Designing a nanobody against dynactin subunit 5

The starting design is a 118-residue nanobody that sits across a patch of strands and loops on dynactin subunit 5 from Dikarya fungi. Every structure and binding outcome here comes from computation, and nothing has been measured.

Target sequence, possibly a single domain: MSQKSEYIQTETGNKVSRKSLIIGSQNIILGGKTIIQADCCIRGDLRRLVPQGQNAAAVAIAVGRYCFLSKSCLLRPPSKTYRGQFSYYPMKLGDHVFVGEGSVVEAAVIGSYVNIGKNCVIVCEQRRVGNFR

Starting nanobody: EVQLVESGGGLVQAGGSLRLSCAASGSISNSLLLRWYRQAPGKQRELVASISIRGRTDYVDSVKGRFTISRDNAENTLYLQMNSLKPEDTAVYYCWDRTIERPSESYWGQGTQVTVSS

A model of the two together, with the target as the first chain:
């Protein structure tokens, strides 16, 4: 019998490959029915840190419902140095987002129904990102 | 920051074999993806083979069963074993690295020429 338990299923219907690299999972929200394939890397460890704990946002990365994160893609919160202070910014993907194999998404906001093709590198500090081939 | 140097190219008759090496100046243990690309004269650079951080490999259809990509993290070296070479494999071969730390940047080697005569 071939092994069919490559994925972990969550109570909200997400399927997460056991071969994915989910870092900082406590800072990641998945909206449900979302698929995360092998070698996909999600950097939930890269959250905003402020000296006095003034950041109310606990979430580094939020992914909506019905998303598909293809093999070897990478989700990474964007960063910025402002007045000598380095920080990461929360990342949010809407619902029905497709991220193609080998693509890097380093953007604060990706809207719903966005299709990102294979091997794309998306770096966007404040902008909504449309379809990419 | 990461420097990649290819070697092992050359002239070979059709049906022959070559092994390409790509030596990295730094550790490749945190390379999310390592790849070989090739570019024939007058054509766009094309992906040939990929190997992921966990060792999953992918190949373009035209080289499946003939080419094998591998990585040696201890020696910081990426390899491409090329068997049953054909004239259409003639190209400059480039290695490519995407690190987990700086994934928005791509690191390229300078290339090694492979020429397959009939």
């Amino acid at each position: 019998m071939s092994q069919k338990s490559e994925y972990i299923q969550t109570e909200t219907g997400n399927k997460v490959s056991r071969k994915s690299l989910i870092i900082g999972s406590q800072n990641i929200i998945l909206g449900g029915k979302t698929i995360i394939q092998a070698d996909c890397c999600i950097r939930g460890d890269l959250r905003r840190l402020v000296p006095q704990g003034q950041n109310a946002a606990a979430v580094a990365i939020a992914v909506g419902r019905y998303c598909f994160l293809s093999k070897s893609c990478l989700l990474r919160p964007p960063s910025k140095t402002y007045r000598g202070q380095f920080s990461y910014y929360p990342m949010k993907l809407g619902d029905h987002v497709f991220v193609g194999e080998g693509s890097v998404v380093e953007a604060a906001v990706i809207g719903s129904y966005v299709n990102i093709g294979k091997n794309c590198v998306i770096v966007c500090e404040q902008r909504r990102v449309g379809n990419f081939r | 920051e990461v420097q990649l140097v290819e070697s092992g190219g050359g002239l070979v008759q059709a049906g022959g074999s070559l092994r390409l090496s790509c030596a990295a100046s730094g550790s490749i243990s945190n390379s999310l993806l390592l790849r070989w690309y090739r570019q024939a004269p007058g054509k766009q650079r094309e992906l040939v083979a990929s190997i992921s951080i966990r060792g999953r490999t992918d190949y373009v259809d035209s080289v499946k069963g003939r080419f094998t990509i591998s990585r040696d993290n201890a020696e910081n070296t990426l390899y491409l074993q090329m068997n049953s070479l054909k004239p259409e494999d003639t190209a400059v071969y480039y290695c490519w690295d995407r690190t987990i730390e700086r994934p928005s940047e791509s690191y390229w080697g300078q290339g090694t020429q492979v020429t397959v005569s009939s």

Numbering runs sequentially along each chain, without an antibody scheme. In the nanobody's CDR1, Leu32 lies against target Cys41 and Leu74, Leu33 meets target Ser72, and Arg35 hydrogen-bonds to target Asn119. In CDR2, Ser52 and Arg56 engage target Asp39, while Ile53 and Arg54 lie by target Lys19 and Leu21. CDR3 runs from target Cys41 and Arg43, through Leu74, Arg76 and Val104, to Glu106. Each step mutates the incumbent, the best nanobody so far, and is compared with it.

1. Problem: What does R35K, in CDR1, do to the starting design? Solution: Predicted affinity falls, and the starting design stays. Arg35 hydrogen-bonds to target Asn119, whereas lysine only grazes it, and binder Leu33 loses contact with target Ser72. Since the charge is unchanged, arginine's longer reach and broad guanidinium group probably matter.

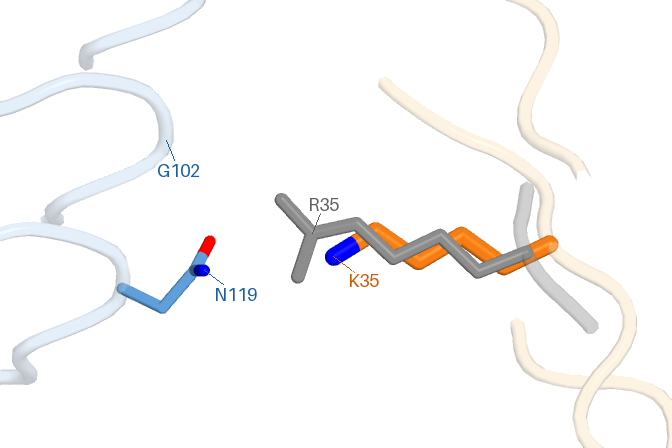
R35K near target Gly102 and Asn119, with the old side chain gray, the new one orange and target residues blue. Here and below, any dashes link polar atoms that lie close in one sampled model; the discussion ignores those that don't recur across predictions.

2. Problem: How does I100M fare in CDR3? Solution: It ranks better and joins the incumbent. Ile100 lies against target Cys41 and Arg43, with a backbone hydrogen bond to the latter. Met100 keeps just the packing against Arg43 in this model, and binder Arg54 leaves target Leu21. These losses do not explain the predicted gain.

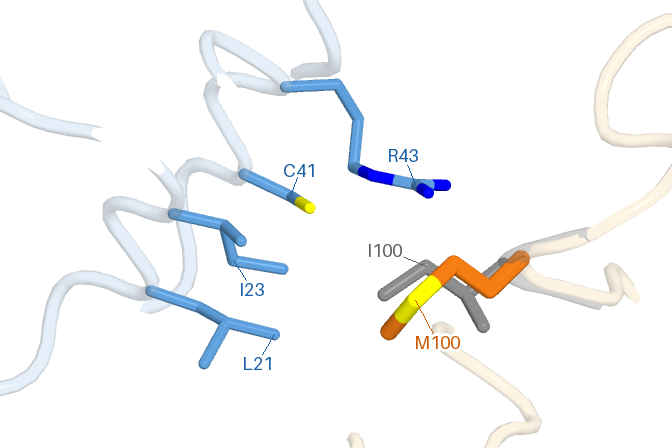
I100M beside target Leu21, Ile23, Cys41 and Arg43.

3. Problem: What follows from L32W in CDR1? Solution: It is predicted to weaken binding and is dropped. Tryptophan keeps leucine's contacts with target Cys41 and Leu74 and adds Ser72 and Cys73, while binder Met100 reaches target Leu21. Wider contact is no guarantee of a better fit, and the double ring may be too bulky here.

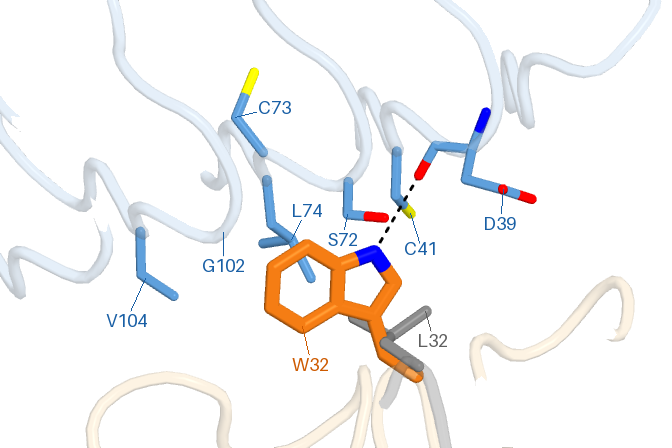
L32W among target Cys41, Ser72, Cys73 and Leu74.

4. Problem: How does R35I+P103H, spanning CDR1 and CDR3, compare? Solution: The predicted loss is large, so the incumbent stands. The variant cannot be placed reliably on the target. Isoleucine cannot make Arg35's hydrogen bond to target Asn119, and histidine replaces a compact, rigid proline nestled against target Leu74, Arg76 and Val104. Either mutation could be responsible.

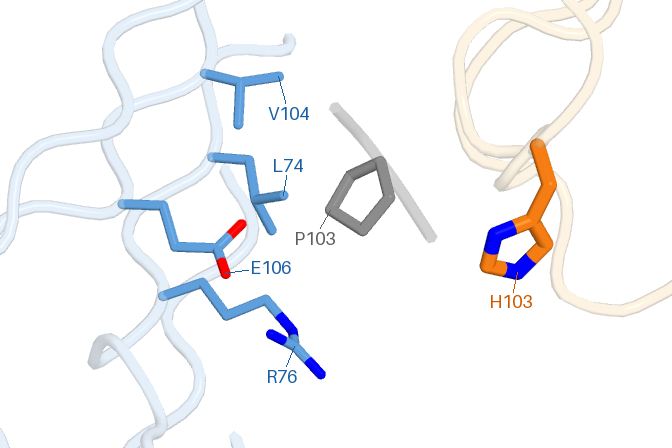
P103H, laid onto the earlier design's pose, near target Leu74, Arg76 and Val104.

5. Problem: What is the effect of R54Q+E101D, in CDR2 and CDR3? Solution: The pair ranks far worse and is discarded, its position on the target uncertain. In the incumbent, Arg54 lies along target Lys19 and hydrogen-bonds to the backbone of Lys19 and Ser20, while Glu101 only brushes target Arg76. Both replacements are shorter, and their effects cannot be separated.

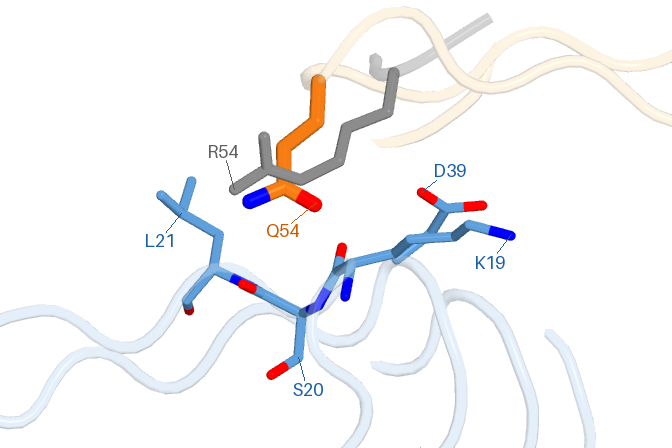
R54Q near target Lys19, Ser20 and Leu21.

6. Problem: Where does L33F+S104A, in CDR1 and CDR3, leave the design? Solution: Predicted affinity falls sharply, and neither mutation is kept. No dependable binding arrangement emerges. Phenylalanine adds bulk where Leu33 meets target Ser72, and alanine removes the hydroxyl of Ser104, which now only skims target Glu106, Val121 and Val123. The step does not tell which matters more.

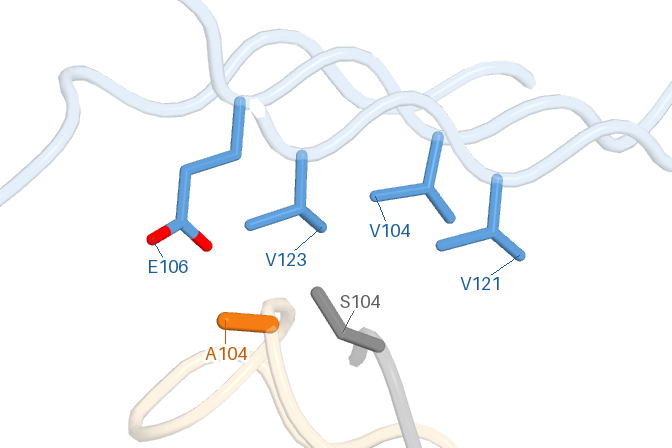
S104A facing target Glu106, Val121 and Val123.

7. Problem: What happens with R54G alone? Solution: It is predicted to weaken binding greatly, so Arg54 stays. The model no longer settles on a convincing complex. Glycine has no side chain to reach the backbone of target Lys19 and Ser20, and it may also loosen CDR2. This suggests that the arginine anchors the loop.

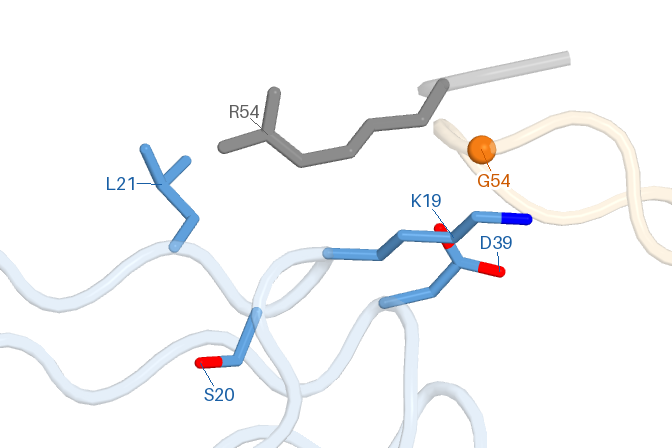
R54G beside target Lys19, Ser20 and Leu21.

8. Problem: How does R56T, also in CDR2, rank? Solution: It ranks worse and is set aside. Arg56 forms a salt bridge with target Asp39, rests against Lys71 and hydrogen-bonds to Ser72. Threonine offers only a hydrogen bond to Asp39. A short, neutral side chain apparently cannot replace one that both pairs with the acid and reaches the neighboring loop.

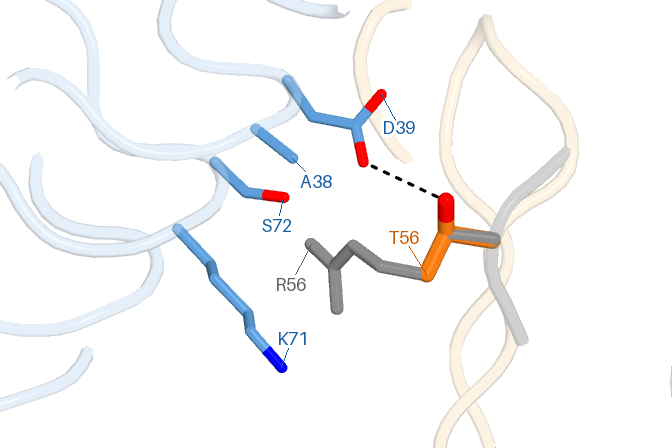
R56T with target Asp39, Lys71 and Ser72.

9. Problem: What does R54W do? Solution: It brings a large predicted loss, with no trustworthy placement, and is not carried forward. Tryptophan is big, but its rigid ring probably cannot reproduce arginine's hydrogen bonds to the backbone of target Lys19 and Ser20. Taken with glycine, this suggests that size alone is not what position 54 needs.

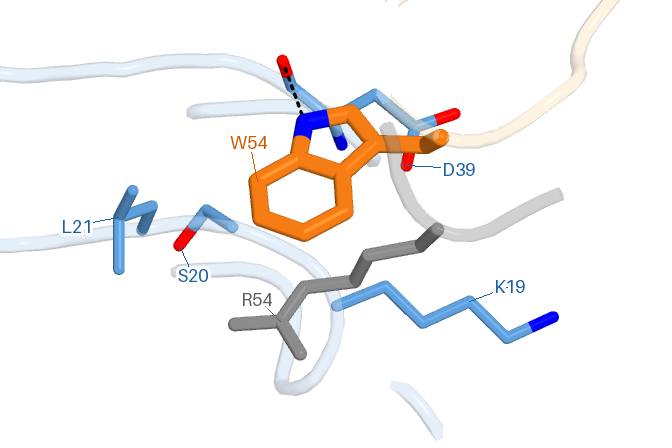
R54W next to target Lys19, Ser20 and Leu21.

10. Problem: How does the design respond to S104D in CDR3? Solution: Predicted affinity falls steeply, and the incumbent holds. The variant's docking is too uncertain to read contacts from. Ser104 sits at the edge of target Glu106, Val121 and Val123, so aspartate would likely put a negative charge beside another acid and a nonpolar surface.

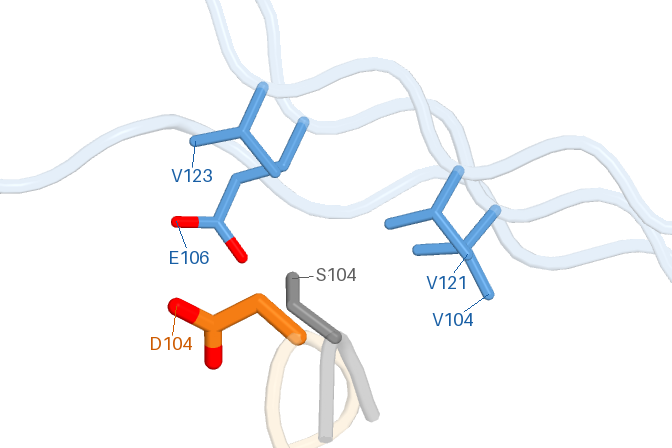
S104D near target Glu106, Val121 and Val123.

11. Problem: What comes of S52A in CDR2? Solution: It is predicted to strengthen binding, and the incumbent now carries I100M+S52A. Serine both touches and hydrogen-bonds to target Asp39, while alanine keeps only the touch. The contacts do not explain the gain, though the bond may be dispensable because binder Arg56 already pairs with that acid.

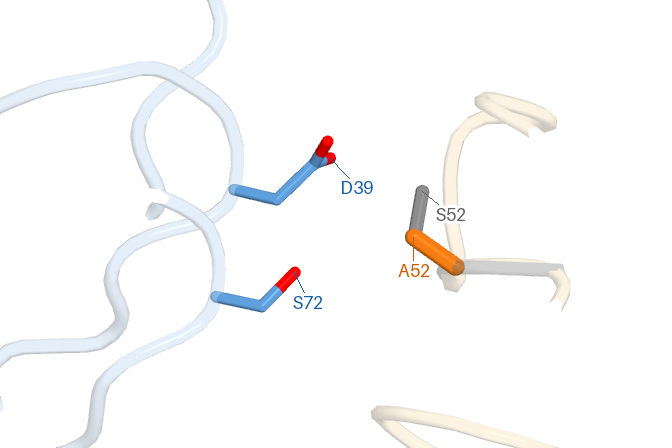
S52A beside target Asp39 and Ser72.

12. Problem: How does L32F compare in CDR1? Solution: Predicted affinity is about level, so Leu32 stays. Phenylalanine adds target Leu21, Ser72 and Cys73 to leucine's Cys41 and Leu74. Binder Leu33 regains target Ser72 and binder Arg54 regains target Leu21, but binder Met100 loses its packing and backbone hydrogen bond with target Arg43. These shifts may cancel out.

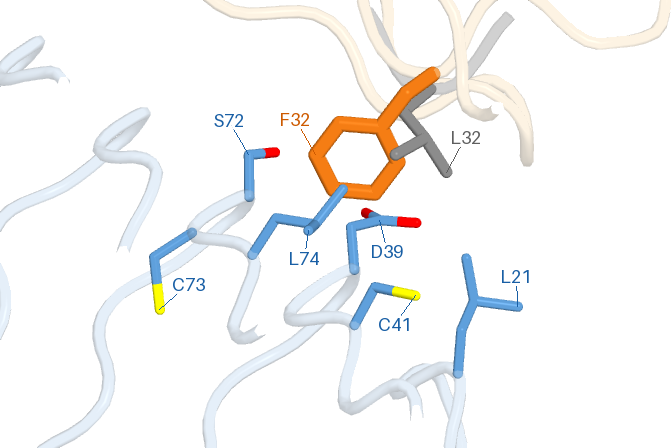
L32F among target Leu21, Cys41, Ser72, Cys73 and Leu74.

13. Problem: What results from L32Y+R35Q, both in CDR1? Solution: The pair ranks far worse, lacks a credible docked structure and is dropped. Tyrosine brings a hydroxyl toward the nonpolar patch at target Cys41 and Leu74, and glutamine may be too short for Arg35's bond to target Asn119. Neither is tested alone, so the cause stays open.

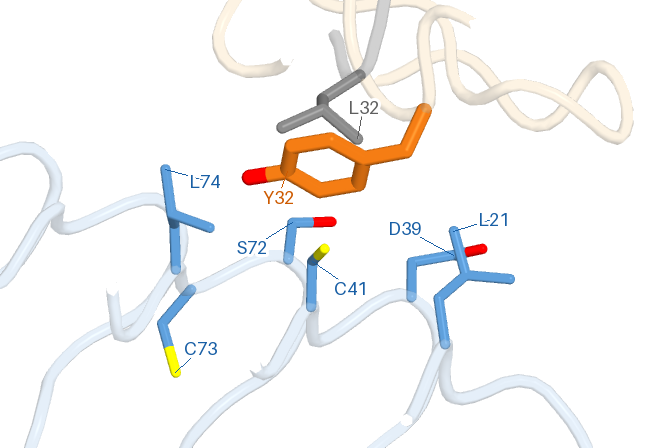
L32Y near target Cys41, Ser72, Cys73 and Leu74.

14. Problem: And what of L32R? Solution: A large predicted loss leaves the incumbent unchanged. The complex cannot be modelled with assurance. Leucine covers target Cys41 and Leu74, and arginine would probably bury a charge against them, where the uncharged phenylalanine is tolerated.

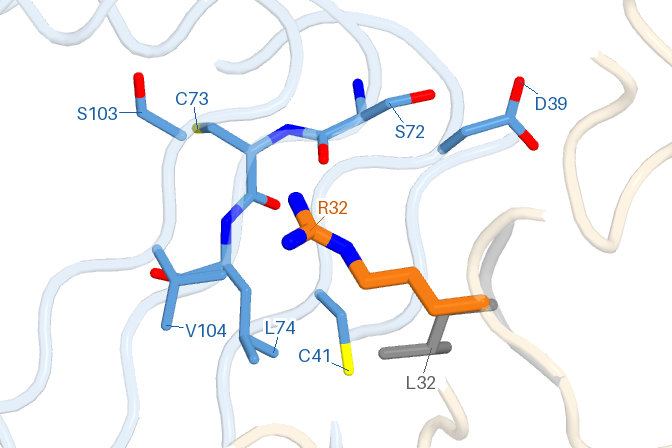
L32R, laid onto the earlier design's pose, by target Cys41, Ser72 and Leu74.

15. Problem: How does L32F+S104T fare, in CDR1 and CDR3? Solution: Predicted affinity rises, and both mutations enter the incumbent. Phe32 extends leucine's footprint to target Ser72 and Cys73, and binder Met100 gains target Cys41. Thr104 sits firmly against target Glu106, Val121 and Val123, which serine only skims. As L32F alone is neutral, the gain points to threonine, at least in Phe32's company. Its extra methyl plausibly fills space by the valines while its hydroxyl remains.

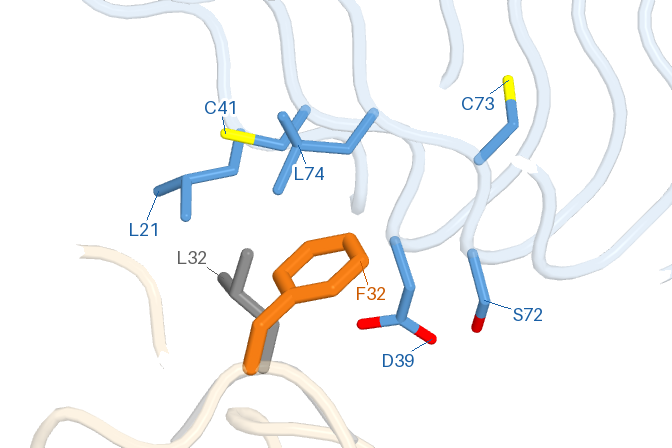
L32F with target Cys41, Ser72, Cys73 and Leu74.

16. Problem: What does R54I do to this incumbent? Solution: It ranks far worse, and arginine is retained. Here Arg54 hydrogen-bonds to the backbone of target Ser20, whereas isoleucine merely leans on target Lys19. Like glycine and tryptophan, it lacks a long, flexible hydrogen-bond donor, which appears to be what this loop requires.

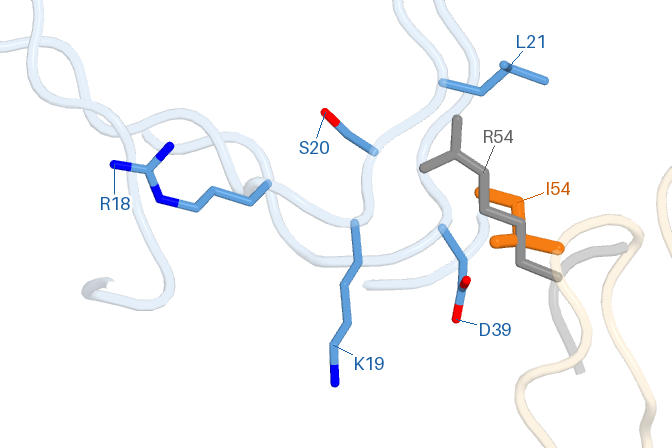
R54I beside target Lys19, Ser20 and Leu21.

17. Problem: What is the outcome of E101P+T104V in CDR3? Solution: The pair is predicted to weaken binding severely and is discarded, with its placement left in doubt. Glu101 now makes a backbone hydrogen bond to target Arg76, which proline could disturb by constraining the loop. Valine keeps threonine's shape against target Val121 and Val123 but removes the hydroxyl near Glu106. Either could account for the loss.

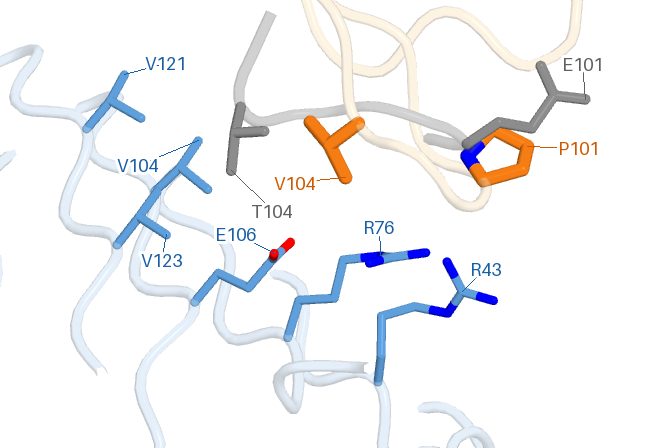
E101P+T104V, laid onto the earlier design's pose, near target Arg76, Glu106, Val121 and Val123.

The best design is the incumbent from step 15, carrying L32F+S52A+I100M+S104T. It ranks far better than the start, and its interface is predicted with confidence.

Final nanobody: EVQLVESGGGLVQAGGSLRLSCAASGSISNSFLLRWYRQAPGKQRELVASIAIRGRTDYVDSVKGRFTISRDNAENTLYLQMNSLKPEDTAVYYCWDRTMERPTESYWGQGTQVTVSS

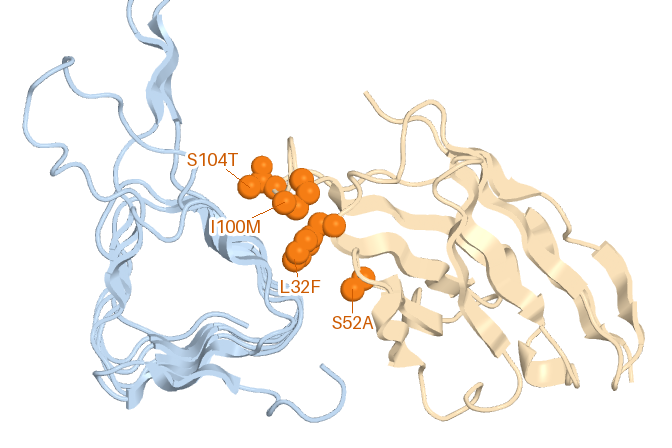
The whole final complex, with the target pale blue, the binder pale orange and the side chains that differ from the start as orange spheres.

Against this target, the predictions favor long polar side chains at the loops and moderately sized nonpolar ones over the strands. Keep binder Arg54 for the backbone around target Ser20, Arg56 for target Asp39, Lys71 and Ser72, and Arg35 for target Asn119. Every replacement tried for these ranks worse, with single mutations at 54 especially costly. Alanine is favored over serine at binder position 52, beside target Asp39.

Over target Cys41 and Leu74, the predictions favor leucine or phenylalanine at binder position 32, and disfavor tryptophan and especially arginine. Methionine is preferred at 100, against target Leu21, Cys41 and Arg43. Binder Arg98, Glu101 and Pro103 complete the interface at target Gly102, Val104, Arg76 and Leu74, though none is tested alone. At binder position 104, facing target Glu106, Val121 and Val123, the predictions favor a small, neutral threonine, tested alongside Phe32, and argue strongly against a negative charge.